# Reading an antibody interface with a RelE/ParE toxin, swap by swap

The target is a bacterial type II toxin-antitoxin system RelE/ParE family toxin.

Target sequence: MTYQIRIPKVVQKQLQKLKEPTRQRILDSLRQMQEQPRFGNAIKMKNSEGYRLRVGDYRVLYDIDDAAQVVTIRRVAHRRDVYRAP

Starting antibody Fv, numbered sequentially along each chain: VH: QVQLVQSGAEVKKPGSSVKVSCKASGGTFEVYNFSWVRQAPGQGLEYLGWILPVIDDKKYNEKFKGRVTITADKSTSTAYMELSSLRSEDTAVYYCAREVFGEEDDEELMYWGQGTMVTVSS VL: DVVMTQSPLSLPVTLGQPASISCRSSQSVLDEYGNTELYWFQQRPGQSPRRLIYKVSNRLSGVPDRFSGSGSGTDFTLKISRVEAEDVGVYYCMQDAQIPYTFGQGTKLEIK

This is the structural model for those sequences.
Amino acid sequence: MTYQIRIPKVVQKQLQKLKEPTRQRILDSLRQMQEQPRFGNAIKMKNSEGYRLRVGDYRVLYDIDDAAQVVTIRRVAHRRDVYRAP
Amino acid sequence: QVQLVQSGAEVKKPGSSVKVSCKASGGTFEVYNFSWVRQAPGQGLEYLGWILPVIDDKKYNEKFKGRVTITADKSTSTAYMELSSLRSEDTAVYYCAREVFGEEDDEELMYWGQGTMVTVSS
Amino acid sequence: DVVMTQSPLSLPVTLGQPASISCRSSQSVLDEYGNTELYWFQQRPGQSPRRLIYKVSNRLSGVPDRFSGSGSGTDFTLKISRVEAEDVGVYYCMQDAQIPYTFGQGTKLEIK
């Protein structure tokens, strides 16, 4: 079952600012979400509707809509920054 | 520096197809959003669609969804737009554009190709 | 589709005088993050379009400070405080809050 990944402008900006090799690792994780949105070490976040995936020192926050088969990426940030206001 | 170089002008018959290329330089190709916009002679701008190559995320203007195909080739850093079942009203300049976000600020920059004239005549 | 309606469509202006272009959207142009996704573009004769203003009022680097954008809700304005000869061209508003992204009809600015 394949999910479509939606990447909002805010997240496109975050991806553009990443450095290699971290960027490539995150992009690979986004591709894996297409096949399995709840793969690996992804966890459902407490007190919210979203999920969190760890990629090294970075975090990917995202929502899953199983009915539409769409994953929306909400934030990609270093763990020090992921809870700071944008 | 960011450059978008488009393929050359084309003359087509009604009912045929055209494929316009947009070669990008600067930055990591697959993380940039590429849009296609057209402009008929003496007319305004019309959005066709959009691609983010990293995950092949595409959005089309529903007006053209059955006729437009947008693709990207990471290995050549080239985005493509193909328009099929051409009509005389498809005669236009076709632009590609790339959105880039500023490094130190949140500027939302947009860079445009030089345009590709597509003429559809019998 | 969100319809973007510009006024006027033709704008002859005396050099050094102000110019004002109105843009109205048929629907909200707020995205899911609360951003107002309203943009202004300039197209000089014979050139590709160029973005001037992003998110209503933010002037891009290299755009003269005589250009300003304002507005809220569904009503937006681009102003040029003192028109110069290089300002001749067609100006478009654009929204990218909803697919398909849509442009206004364009406003042709000319020196009279």

All structures and binding outcomes here are computational predictions, and none has been measured.

## Candidate 1

Heavy Tyr32Thr + Phe101Gln replaces two aromatic residues. Both rest against target Gln16, and the phenylalanine also covers target Lys9, Gln12 and Lys13. The pair is predicted to impair binding, so the starting design remains the baseline. No reliable bound structure emerges. Smaller polar side chains may cover this helix poorly, though neither swap is tested alone.

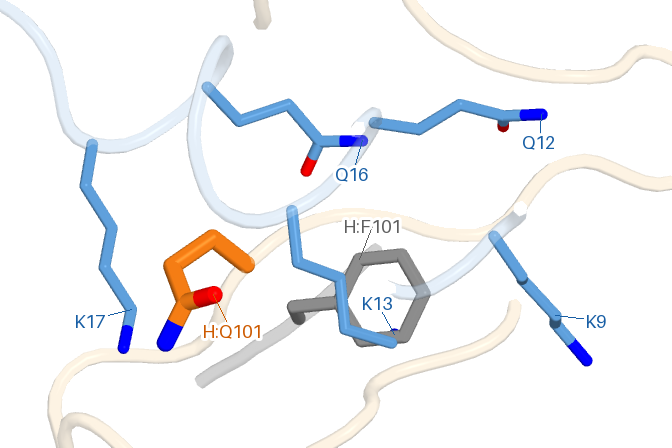
Heavy Phe101Gln, with the old side chain gray, the new one orange, and target Lys9, Gln12, Lys13, Gln16 and Lys17 blue. In every panel, a dashed line is a polar contact in that particular model; the description keeps to bonds found in a majority of the models.

## Candidate 2

Heavy Val31Thr + light Tyr33Trp changes a valine nestled against target Leu15, Gln16 and Leu27, and a tyrosine lying on target Pro8 and Val10. Predicted binding is impaired, and the baseline stays. The antibody cannot be placed with confidence. A hydroxyl among leucines or an oversized ring could each be responsible.

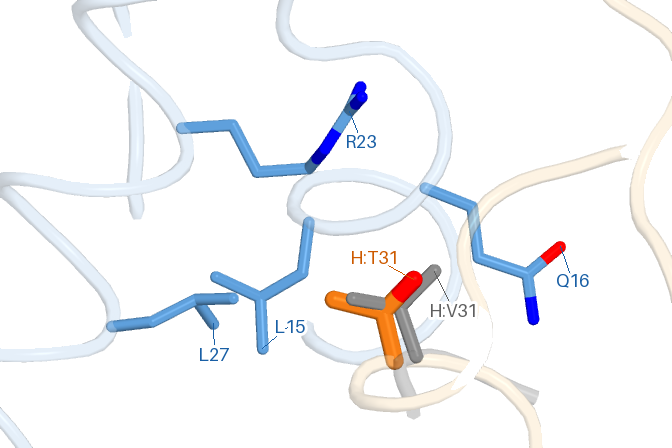
Heavy Val31Thr beside target Leu15, Gln16, Arg23 and Leu27.

## Candidate 3

In heavy Thr28Gln + Val100Asn, the outgoing threonine touches and hydrogen-bonds to target Arg23, while the valine only grazes target Gln16. The swaps are predicted to impair binding greatly and are dropped. Without a dependable model of the complex, the cause remains open.

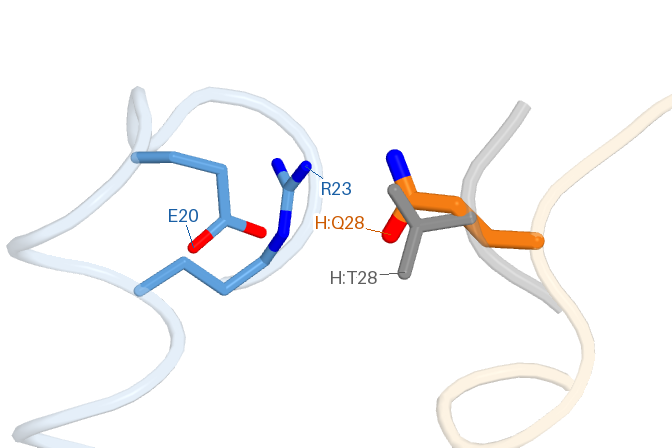
Heavy Thr28Gln near target Glu20 and Arg23.

## Candidate 4

Heavy Asp57Glu lengthens an acid that hydrogen-bonds to target Gln4. It is predicted to improve binding and becomes the baseline. The glutamate lies against target Arg6 and hydrogen-bonds to the backbone of target Ile7. Engaging this strand plausibly helps, although that need not mean the extra length is required.

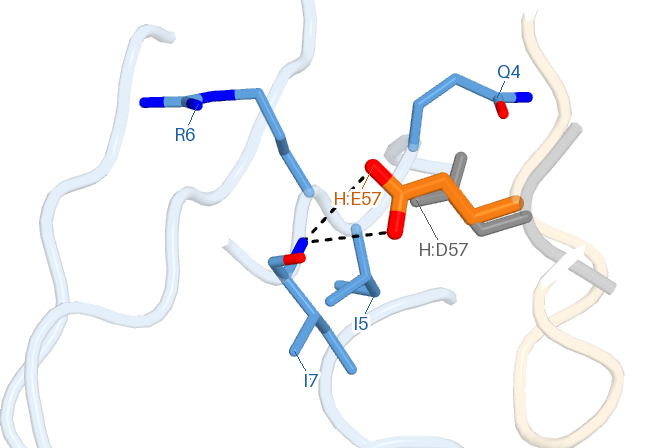
Heavy Asp57Glu along target Gln4, Ile5, Arg6 and Ile7.

## Candidate 5

Heavy Ile55Val + Val100Asp trims an isoleucine set among target Ile5, Ile7, Leu30, Arg31 and Gln34, and replaces the valine skimming target Gln16. Together they are predicted to improve binding greatly, and both join the baseline.

Heavy Val55 keeps all those neighbours except target Arg31, while heavy Asp100 remains peripheral. Valine may fit the hydrophobic patch more comfortably, or the added acid may suit the lysine-rich target surface. This candidate cannot separate the two.

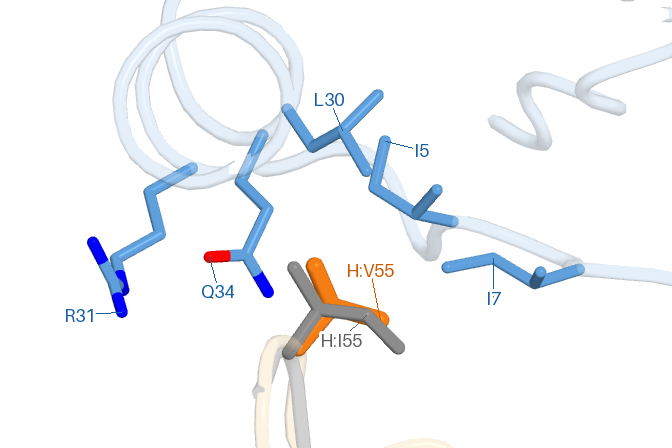
Heavy Ile55Val among target Ile5, Ile7, Leu30, Arg31 and Gln34.

## Candidate 6

Heavy Leu52Thr + Glu57Gln + Phe101Asp alters the leucine touching target Ile7 and Gln12, the glutamate on the target strand, and the ring spanning target Lys9 to Gln16. A large impairment of binding is predicted, and none is kept. No trustworthy complex results. Losing nonpolar surface is a likely cause, though the neutralized glutamate may contribute.

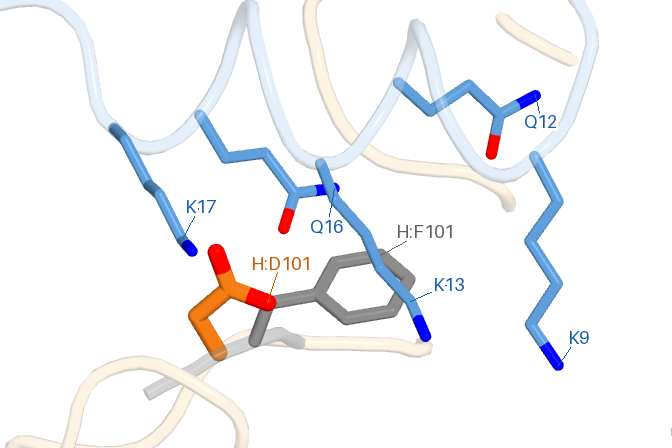
Heavy Phe101Asp facing target Lys9, Gln12, Lys13, Gln16 and Lys17.

## Candidate 7

Heavy Glu57Asp + heavy Asp100Val + light Leu60Ile reverses earlier swaps beside target Arg6 and Gln16, and changes a leucine with no lasting target contact. Predicted binding is essentially unchanged, and the baseline holds.

Heavy Asp57 now makes the same strand contacts as glutamate, and heavy Val55 reaches target Arg31. Since the reversions cost little, heavy Val55 probably accounts for much of candidate 5's gain, assuming the light swap is neutral.

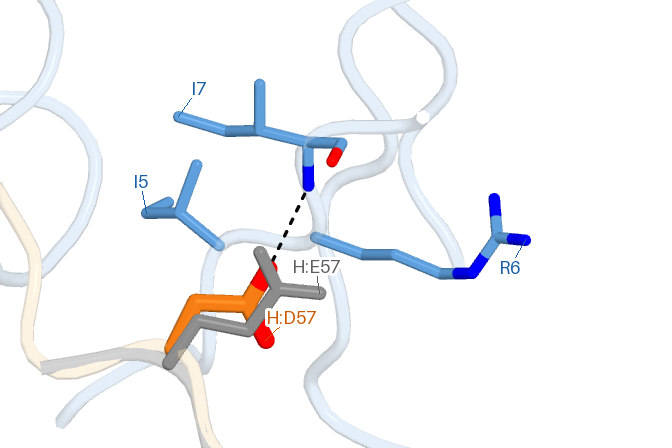
Heavy Glu57Asp beside target Ile5, Arg6 and Ile7.

## Candidate 8

Heavy Phe101Asn + light Tyr33His replaces the ring on the target's Lys9 to Gln16 helix and the ring on target Pro8 and Val10. This is predicted to impair binding severely and is set aside. Heavy Asn101 touches only target Lys13, and light His33 makes no stable contact. Salt bridges from light Glu32 to target Arg74 and light Glu37 to target Lys9 also vanish, suggesting that one or both large rings help seat their neighbours.

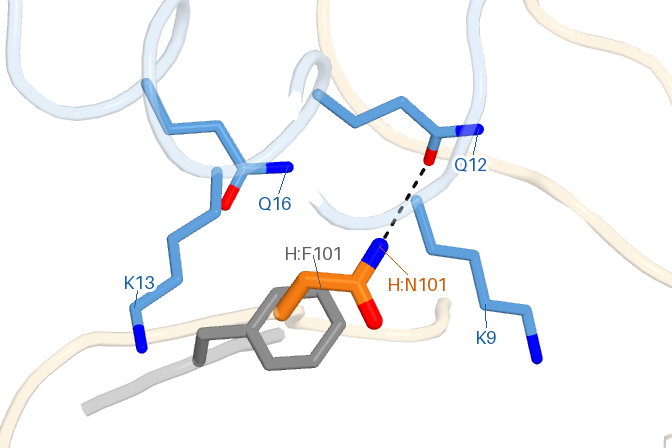
Heavy Phe101Asn, with the old binder overlaid on the new pose, near target Lys9, Gln12, Lys13 and Gln16.

## Candidate 9

Heavy Glu57Leu + Gly102Asp changes the acid bonded to target Ile7's backbone and a glycine brushing target Lys17. The candidate is predicted to impair binding, leaving the baseline in place. Heavy Leu57 leans on target Gln4 and Arg6, but its side chain cannot hydrogen-bond, which may explain the loss. Heavy Asp102 finds no steady partner, and heavy Glu108 loses its salt bridge to target Lys9.

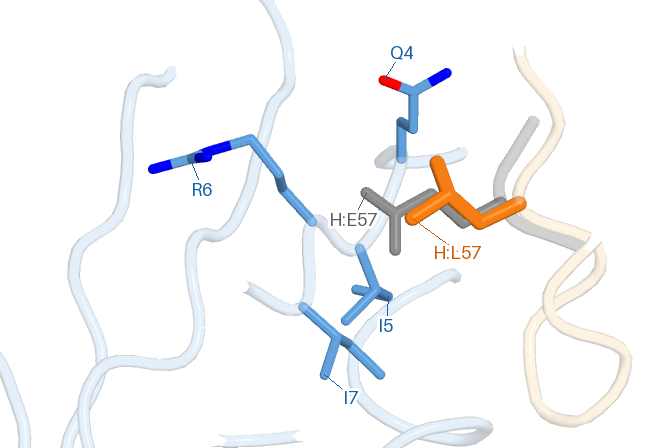
Heavy Glu57Leu along target Gln4, Ile5, Arg6 and Ile7.

## Candidate 10

Heavy Val31Leu + light Tyr33Ile enlarges the valine against target Leu15, Gln16 and Leu27 and removes the ring over target Pro8 and Val10. Modelled binding is greatly impaired, so neither is retained. Heavy Leu31 leaves target Leu15 and sits against target Arg23 and Leu27, while light Ile33 loses steady contact. Both newcomers are hydrophobic, so shape seems to matter as well.

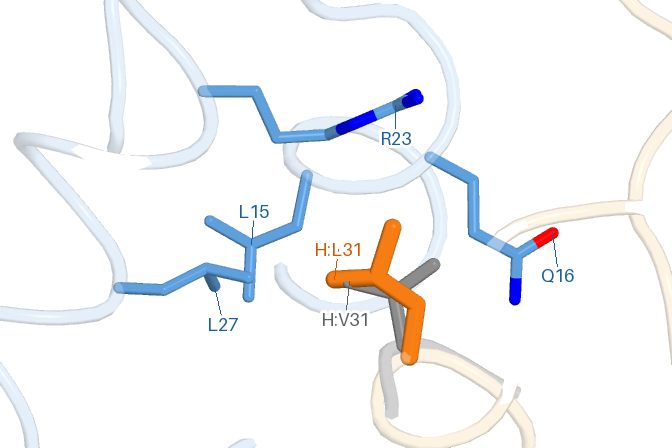
Heavy Val31Leu among target Leu15, Gln16, Arg23 and Leu27.

## Candidate 11

Heavy Glu57Asp + Phe101Tyr shortens the acid at target Arg6 and Ile7 and adds a hydroxyl to the ring on the target helix. Binding is predicted to stay about level, and the baseline is unchanged. Heavy Asp57 again preserves the strand contacts. Heavy Tyr101 covers target Lys13 and Gln16 but not Lys9 or Gln12, suggesting that an aromatic ring has some freedom here.

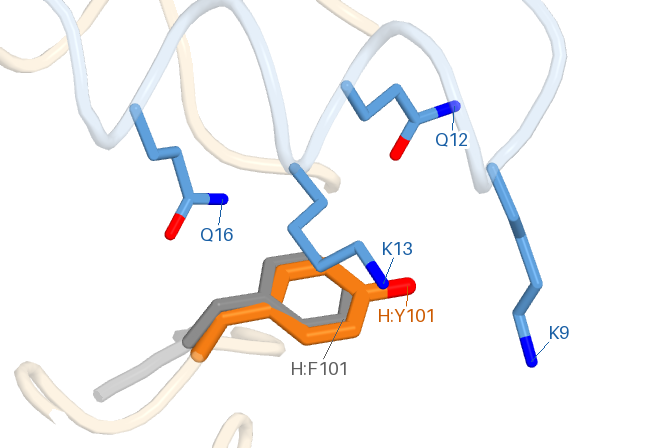
Heavy Phe101Tyr against target Lys9, Gln12, Lys13 and Gln16.

## Candidate 12

Heavy Asp100Tyr + Glu103Asp changes residues that only skim target Gln16 and Lys17, respectively. The pair is predicted to impair binding and is discarded. Heavy Tyr100 remains marginal, heavy Asp103 gains a backbone hydrogen bond with target Lys17, and heavy Glu99 loses one with target Gln16. These contacts do not clearly explain the result.

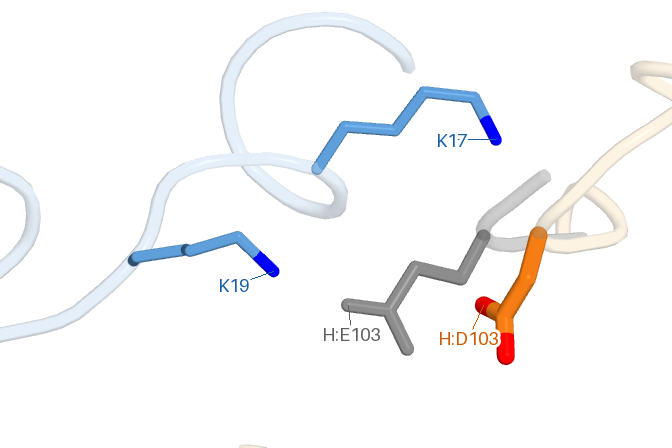
Heavy Glu103Asp near target Lys17 and Lys19.

## Candidate 13

Heavy Glu103Thr removes a charge at the fringe of target Lys17. No appreciable change in binding is predicted, so the baseline keeps glutamate. Threonine is similarly detached, suggesting that this position contributes little.

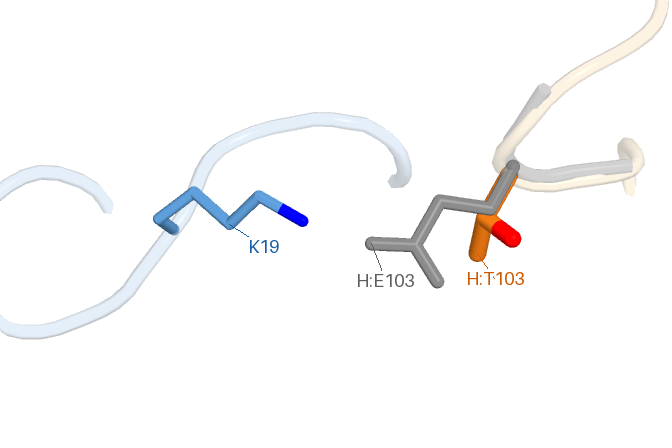
Heavy Glu103Thr near target Lys19.

## Candidate 14

Heavy Tyr32His + Val54Asp replaces a tyrosine resting on target Gln16 and a valine against target Leu27. These swaps are predicted to impair binding sharply and are not adopted. Heavy His32 hardly reaches target Gln16. Heavy Asp54 stays against target Leu27 and gains a backbone hydrogen bond with target Arg31, but heavy Glu30 loses its salt bridge to that arginine. Pressing a charge against leucine is probably costly, and the smaller ring may add to the penalty.

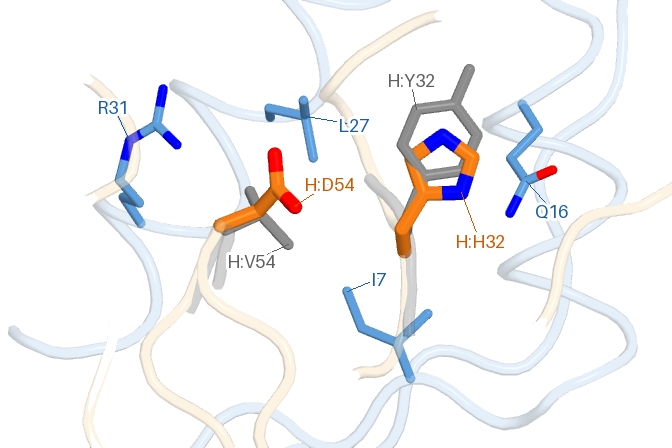
Heavy Tyr32His + Val54Asp with target Ile7, Gln16, Leu27 and Arg31.

## Candidate 15

Heavy Leu52Ile + Gly102Asp + Asp105Thr changes the leucine on target Ile7 and Gln12, the glycine grazing target Lys17, and an aspartate sharing a backbone hydrogen bond with that lysine. The combination is predicted to improve binding and becomes the baseline.

Heavy Ile52 keeps the same partners, heavy Asp102 stays marginal, and heavy Thr105 has no persistent contact. Isoleucine's branching might fit better, but the contacts offer no clear explanation, and no single swap can take the credit.

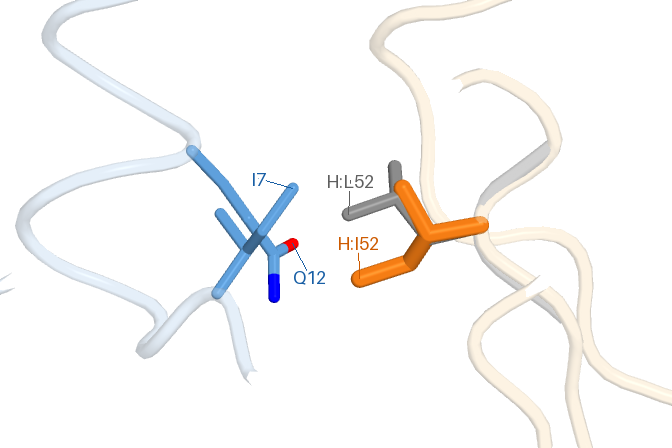
Heavy Leu52Ile against target Ile7 and Gln12.

## Candidate 16

Heavy Asp106Gln + light Glu37Gln neutralizes an aspartate salt-bridged to target Lys13 and Lys17 and a glutamate paired with target Lys9. Predicted binding hardly moves, and the baseline stands. Those bridges disappear, but heavy Glu108 picks up target Lys13. Neighbouring acids may compensate, and exposed salt bridges often add little because water competes for the charges.

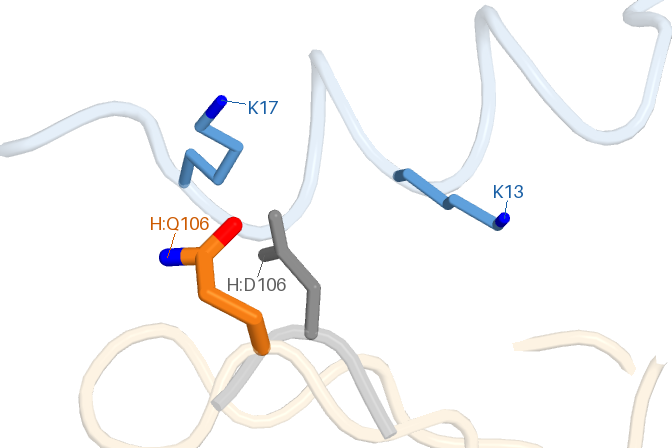
Heavy Asp106Gln near target Lys13 and Lys17.

## The resulting design

Candidate 15 is the best overall and is predicted to improve binding greatly over the start. It carries heavy Leu52Ile + Ile55Val + Asp57Glu + Val100Asp + Gly102Asp + Asp105Thr, with the light chain unchanged.

Final sequence: VH: QVQLVQSGAEVKKPGSSVKVSCKASGGTFEVYNFSWVRQAPGQGLEYLGWIIPVVDEKKYNEKFKGRVTITADKSTSTAYMELSSLRSEDTAVYYCAREDFDEETDEELMYWGQGTMVTVSS VL: DVVMTQSPLSLPVTLGQPASISCRSSQSVLDEYGNTELYWFQQRPGQSPRRLIYKVSNRLSGVPDRFSGSGSGTDFTLKISRVEAEDVGVYYCMQDAQIPYTFGQGTKLEIK

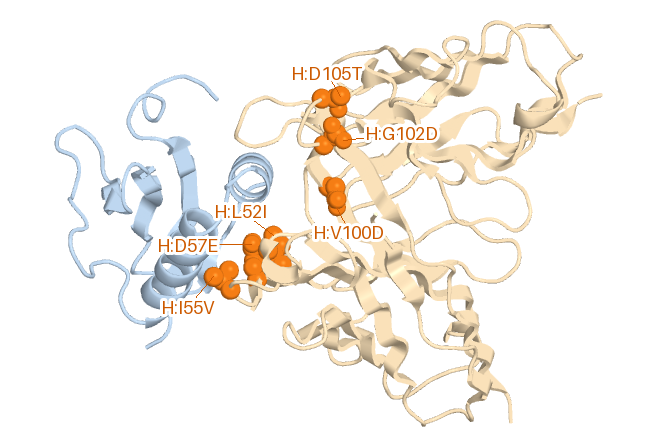
The whole final complex, with the target pale blue, the binder pale orange, and side chains that differ from the start as orange spheres.

## What this target wants from a binder

The predictions favor compact hydrophobic side chains against target Ile5, Ile7, Leu15, Leu27 and Leu30: valine at heavy 31, 54 and 55, and isoleucine or leucine at heavy 52. They also favor aromatic cover, with phenylalanine or tyrosine at heavy 101 on the target helix, heavy Tyr32 on target Gln16, and light Tyr33 over target Pro8 and Val10. Heavy 57 suits an acid of either length that can hydrogen-bond to the target strand.

Around this core, acids meet the target's positive charges. Heavy Glu99, heavy Glu108 and light Asp96 surround target Lys9, heavy Glu30 pairs with target Arg31, and light Glu32 with target Arg6 and Arg74. Some charge appears dispensable, at heavy 103 or at heavy 106 together with light 37.

The predictions disfavor replacing the aromatics with smaller or nonaromatic residues, putting polar or charged groups on the hydrophobic patch, enlarging heavy 31, and making heavy 57 nonpolar. These warnings come from combined swaps, so the overall pattern is firmer than the verdict on any one residue.